# A nanobody against a Vibrio cold-shock protein

The site on this cold-shock protein, from the Vibrio harveyi group, posed a mixed chemical problem. Aromatic and aliphatic side chains lay among polar and charged ones, so a binder had to cover greasy surface without burying polar groups that lacked partners. All structures here were modelled, and every gain, loss or tie in binding was computed rather than measured.

Target: MNGKIERLEGVITSLDQTFGNGGIGYLKDITNKSYFFHARYVDKGGYRMLNVGDKVTFYPIRAKSAMGAGPQARQIKKI

Starting nanobody: QVQLVESGGGLVQPGGSLRLSCVDSRSISNPILMNWYRQAPGKERELVAALFNNGITDYADSVKGRFTISRDNAKNTVYLQMRDLKPEDTAVYYCNLATPRNFGNPPWGQGTQVTVSS

Numbering was sequential along each chain, with no antibody scheme. Each step changed the parent, the best binder up to that point.

Step 1. Leu33→Pro in CDR1 was paired with Phe52→Tyr in CDR2. Leu33 had packed against target Ile24, Tyr26 and Phe36, and Phe52 against target Ser14, Asp16 and Ile24 through Tyr26. When both were applied, predicted binding went down, and no reliable pose emerged. Proline may have shrunk the hydrophobic contact, or the tyrosine hydroxyl may have lacked room.

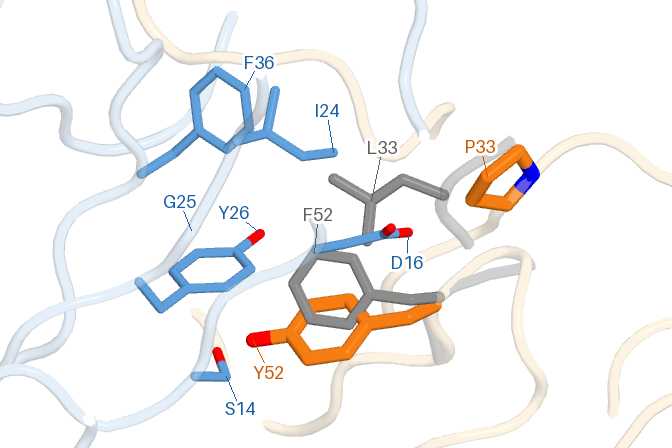
Leu33→Pro and Phe52→Tyr laid onto the parent's pose, with old side chains gray, new ones orange and target residues, including Ile24, Tyr26 and Phe36, blue. These views use one predicted model apiece and draw its polar contacts as dashes; the text counts only contacts that most of the models share.

Step 2. Phe52→Leu came with Asp58→Asn, both in CDR2. Phe52 had covered the patch around target Ile24, and Asp58 had hydrogen-bonded to target Thr13 and Ser14. The pair was expected to leave the complex about as strong, so the parent stayed. Leu52 still touched target Asp16, Ile24 and Tyr26, while Asn58 kept the bond to Thr13 but not Ser14. Binder Asn53 and Asn54 gained bonds to the target, and binder Tyr37 lost its bond to Tyr26. These shifts may have cancelled out.

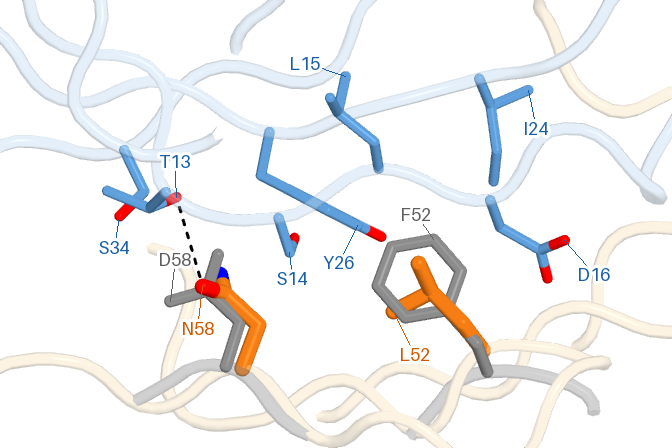
Phe52→Leu and Asp58→Asn near target Thr13, Ser14, Asp16, Ile24 and Tyr26.

Step 3. Asp58→Ile replaced the partner of target Thr13 and Ser14, and Phe103→Arg replaced the CDR3 ring lying against target Phe19, Phe36 and His38. With these in place, the binder was predicted to fall far below the parent, and its placement was uncertain. Isoleucine could not bond to the hydroxyls, and arginine probably suited the aromatic cluster poorly; either could have been responsible.

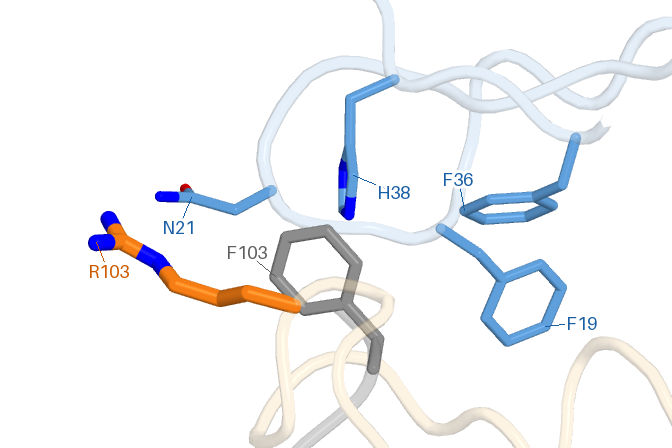
Phe103→Arg near target Phe19, Phe36 and His38.

Step 4. Ile32→Tyr and Asn35→Ala both fell in CDR1, where Ile32 had touched target Phe19 and Asn35 had hydrogen-bonded to target Tyr26. The variant lost predicted affinity and had no dependable pose. Alanine could not make that bond, a plausible cost, though the bulkier tyrosine may also have mattered.

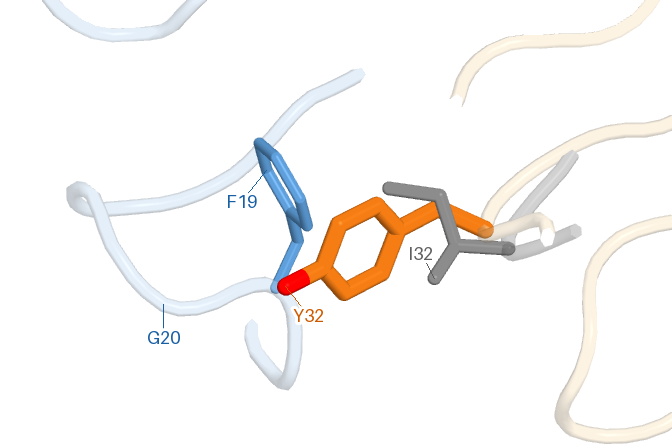
Ile32→Tyr laid onto the parent's pose beside target Phe19 and Gly20.

Step 5. Phe52→Asn was combined with Asn54→Arg in CDR2. Phe52 had rested on target Ile24 and Tyr26, and Asn54 had bonded to target Asp16. In the model, these changes seemed to hurt badly, leaving the pose unresolved. Arginine might have paired with Asp16, but any such benefit was perhaps outweighed by its bulk or by the lost nonpolar cover at 52.

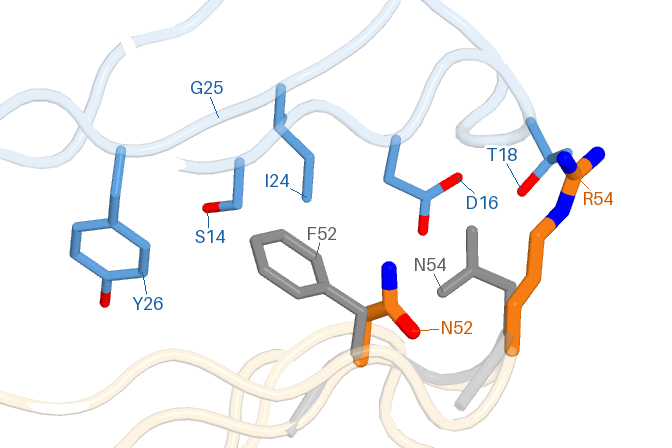
Phe52→Asn and Asn54→Arg laid onto the parent's pose near target Asp16, Ile24 and Tyr26.

Step 6. Tyr59→Phe altered a CDR2 residue with no consistent target contact, and Asn105→His a CDR3 residue that only grazed target Met67 through Ala69. Once they were applied, computed binding dropped and no pose could be trusted. Such sparse contacts did not explain the loss.

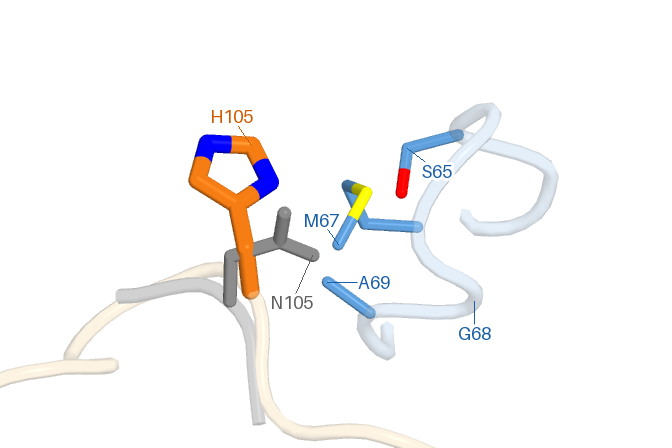
Asn105→His near target Met67, Gly68 and Ala69.

Step 7. Asn54→Tyr was tried with Asn105→His, replacing the partner of target Asp16 and the light contact with the target's Met67 loop. The combination was expected to weaken the complex, and no convincing pose was found. Losing the amide at 54 may have mattered, but His105 had now appeared in two weaker variants and was also suspect.

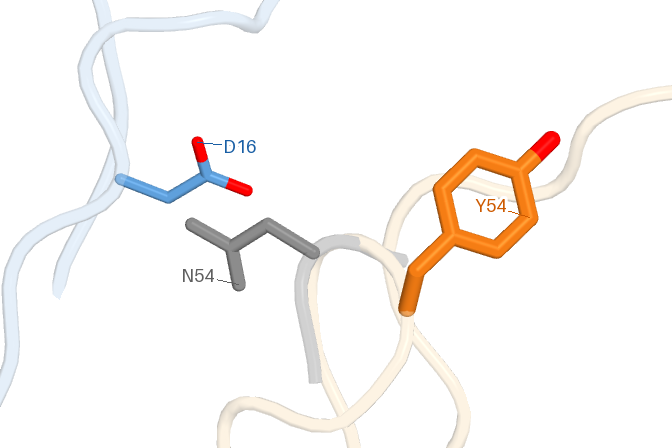
Asn54→Tyr laid onto the parent's pose beside target Asp16.

Step 8. Asn35→Ala and the CDR2 change Ala50→Leu altered two neighbours of target Tyr26, one hydrogen-bonded to it and the other packed against it. With both in place, the binder underperformed the parent in the prediction and had no settled pose. The missing bond, crowding by leucine or both could have accounted for this.

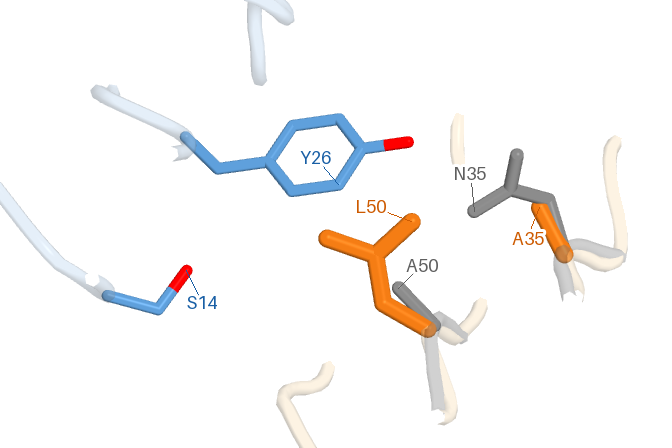
Asn35→Ala and Ala50→Leu laid onto the parent's pose near target Ser14 and Tyr26.

Step 9. Phe52→Leu, on the patch around target Ile24, was paired with Pro106→Leu in CDR3, where proline had brushed target Gly68 and Ala69. The variant gained predicted affinity and became the parent. Leu52 packed on target Asp16, Ile24 and Tyr26, while Leu106 only skimmed Met67 and Gly68. Binder Asn53 and Asn54 gained bonds to Asp16, Asn54 also reached the Leu15 backbone, and binder Tyr37 lost its bond to Tyr26. Similar shifts in step 2 suggested that leucine let CDR2 settle closer, but that step had tied, and neither change here could be credited alone.

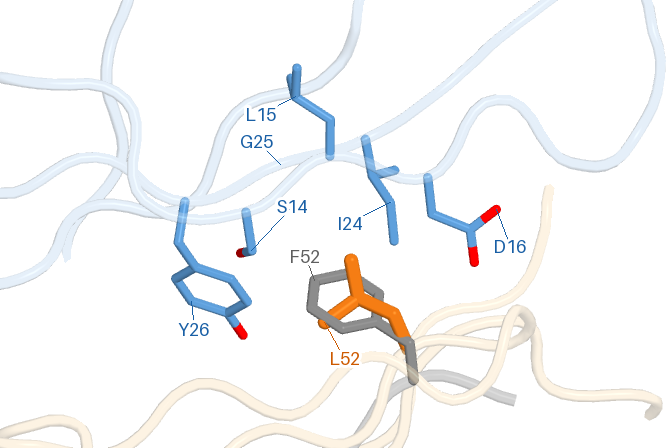
Phe52→Leu near target Leu15, Asp16, Ile24 and Tyr26.

Step 10. Asn35→Val, made alone, replaced the amide bonded to target Tyr26. The change seemed to hurt predicted binding severely, and no credible pose remained. Together with the alanine variants, this suggested that Tyr26 needed a polar partner here.

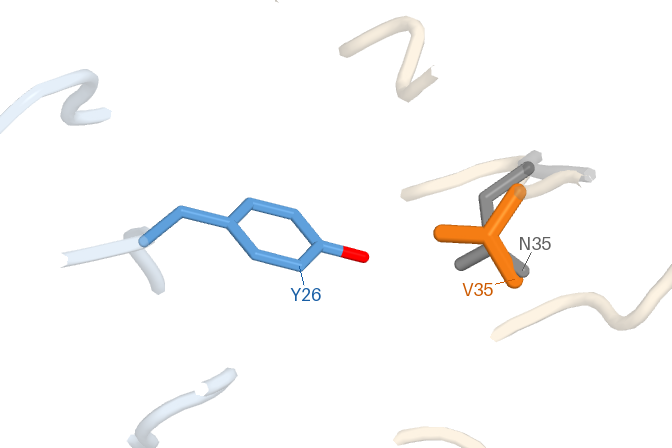
Asn35→Val laid onto the parent's pose beside target Tyr26.

Step 11. Ile32→Met came with Leu33→Ser. Ile32 had touched target Phe19, and Leu33 had spanned target Ile24, Tyr26 and Phe36. When both were applied, predicted binding fell steeply, with no clear pose. Small, polar serine probably left that hydrophobic patch uncovered, though methionine's share was unknown.

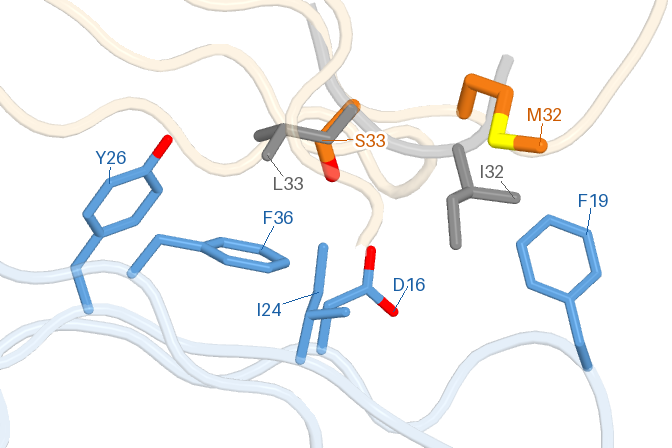
Ile32→Met and Leu33→Ser laid onto the parent's pose near target Phe19, Ile24, Tyr26 and Phe36.

Step 12. Asn35→Val was joined by Pro107→Ile in CDR3. Asn35 had bonded to target Tyr26, and Pro107 had leaned on target Met67. The pair was expected to weaken the complex greatly, and the pose was indeterminate. Valine alone had already cost a great deal, so little could be said of Ile107 except that it offered no rescue.

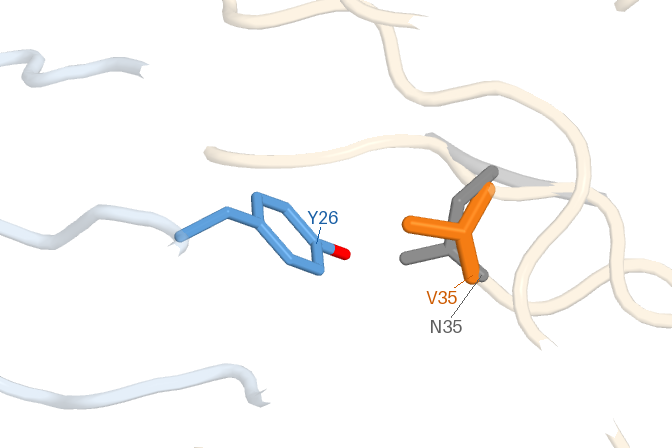
Asn35→Val laid onto the parent's pose next to target Tyr26.

Step 13. Asn54→Tyr was combined with Asp58→Asn. Asn54 had bonded to the target at Leu15 and Asp16, and Asp58 at Thr13 and Ser14. With these in place, the binder was predicted to trail the parent. Asn58 kept both bonds, whereas Tyr54 lost its predecessor's and packed on target Thr18. Binder Asn35 also lost its bond to Tyr26, although binder Glu44 gained a salt bridge to target Arg62. Tyrosine looked the likelier cause, in line with step 7, but was never tested alone.

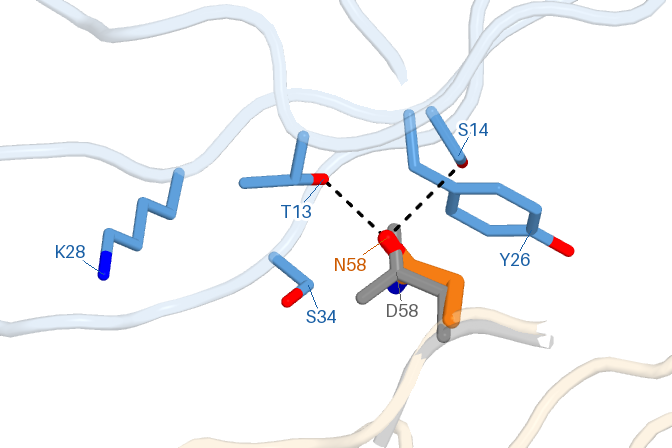
Asp58→Asn near target Thr13, Ser14 and Tyr26.

Step 14. Leu52→Arg, made alone, replaced the side chain packed on target Asp16, Ile24 and Tyr26. The variant lost much of its predicted affinity and could not be placed reliably. Despite the nearby aspartate, a long charged side chain apparently did not suit this largely nonpolar spot.

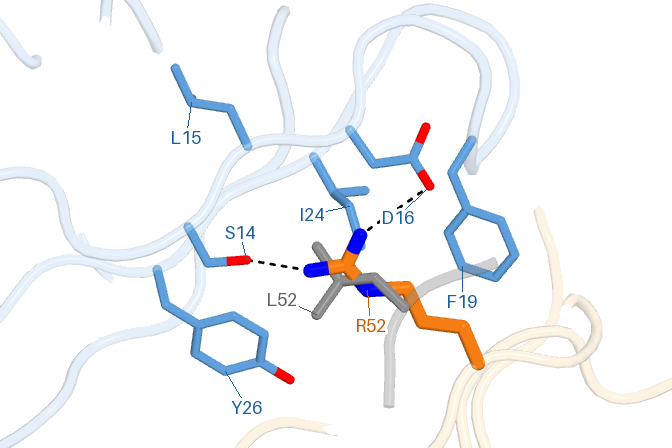
Leu52→Arg near target Asp16, Ile24 and Tyr26.

Step 15. Ile32→Lys alone altered the CDR1 contact with target Phe19. The change seemed to help computed binding and was carried forward. Lys32 made only glancing contact with Phe19, but binder Pro31, Leu33 and Pro100 now packed on that ring, while binder Asp61 lost a bond to target Asn32. Flexible lysine may have made room for its neighbours; no salt bridge appeared to explain the gain.

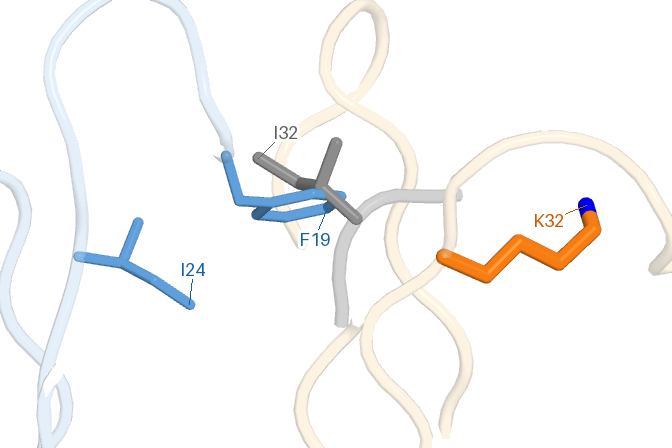
Ile32→Lys near target Phe19 and Ile24.

Step 16. Ile56→Thr in CDR2 accompanied the reversion Leu106→Pro. Ile56 had grazed target Ser14 and Leu15, and Leu106 had made a backbone hydrogen bond to target Gly68. When both were applied, predicted binding went up, and both were kept. Thr56 touched the same residues just as lightly, and Pro106 had no lasting contact. Binder Asn53 gained bonds to target Thr18, and Lys32 replaced binder Pro31 against Phe19. The benefit was perhaps indirect and could not be assigned to either change.

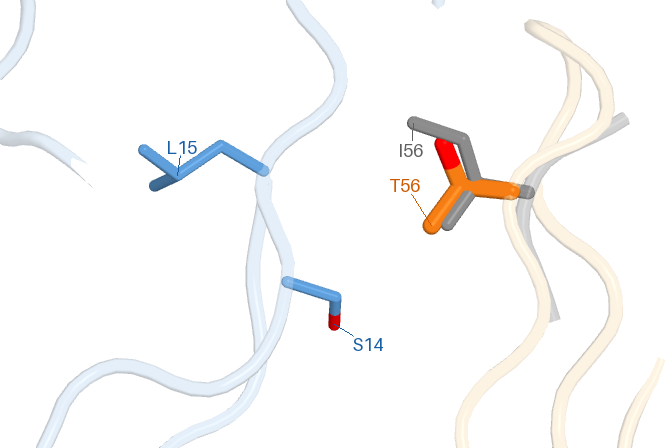
Ile56→Thr near target Ser14 and Leu15.

The step 16 design was the best overall. It carried Ile32→Lys, Phe52→Leu and Ile56→Thr, had a confidently modelled interface and was predicted to bind far better than the start.

Final nanobody: QVQLVESGGGLVQPGGSLRLSCVDSRSISNPKLMNWYRQAPGKERELVAALLNNGTTDYADSVKGRFTISRDNAKNTVYLQMRDLKPEDTAVYYCNLATPRNFGNPPWGQGTQVTVSS

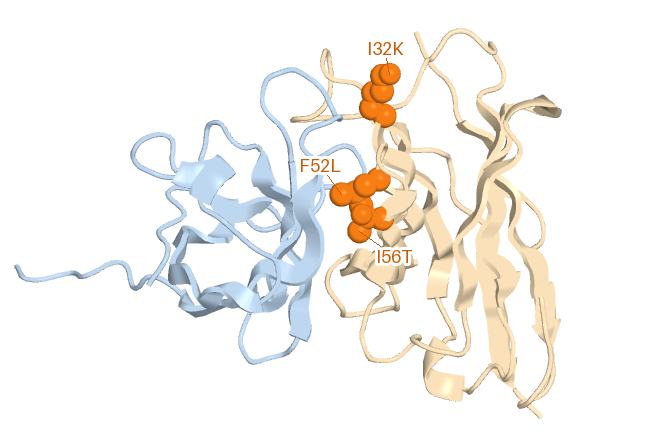
The final complex, with the target pale blue, the binder pale orange and the side chains differing from the start as orange spheres.

The predictions favored nonpolar cover for target Phe19, Ile24, Tyr26 and Phe36, supplied by binder Leu33, Leu52 and Phe103, with small Ala50 against Tyr26. They also favored polar partners alongside: binder Asn35 for target Tyr26, Asn53 and Asn54 for target Leu15, Asp16 and Thr18, and Asp58 (or possibly asparagine) for target Thr13 and Ser14. Lysine was preferred to isoleucine at binder position 32. Untested framework contacts completed the interface, including salt bridges from binder Glu44 to target Lys33 and Arg62 and from binder Asp61 to target Lys28. The clearest things to avoid were valine at 35 and arginine at 52. Proline or serine at 33, leucine at 50, large residues at 54, isoleucine at 58, arginine at 103 and histidine at 105 also looked unfavorable, though only in paired changes.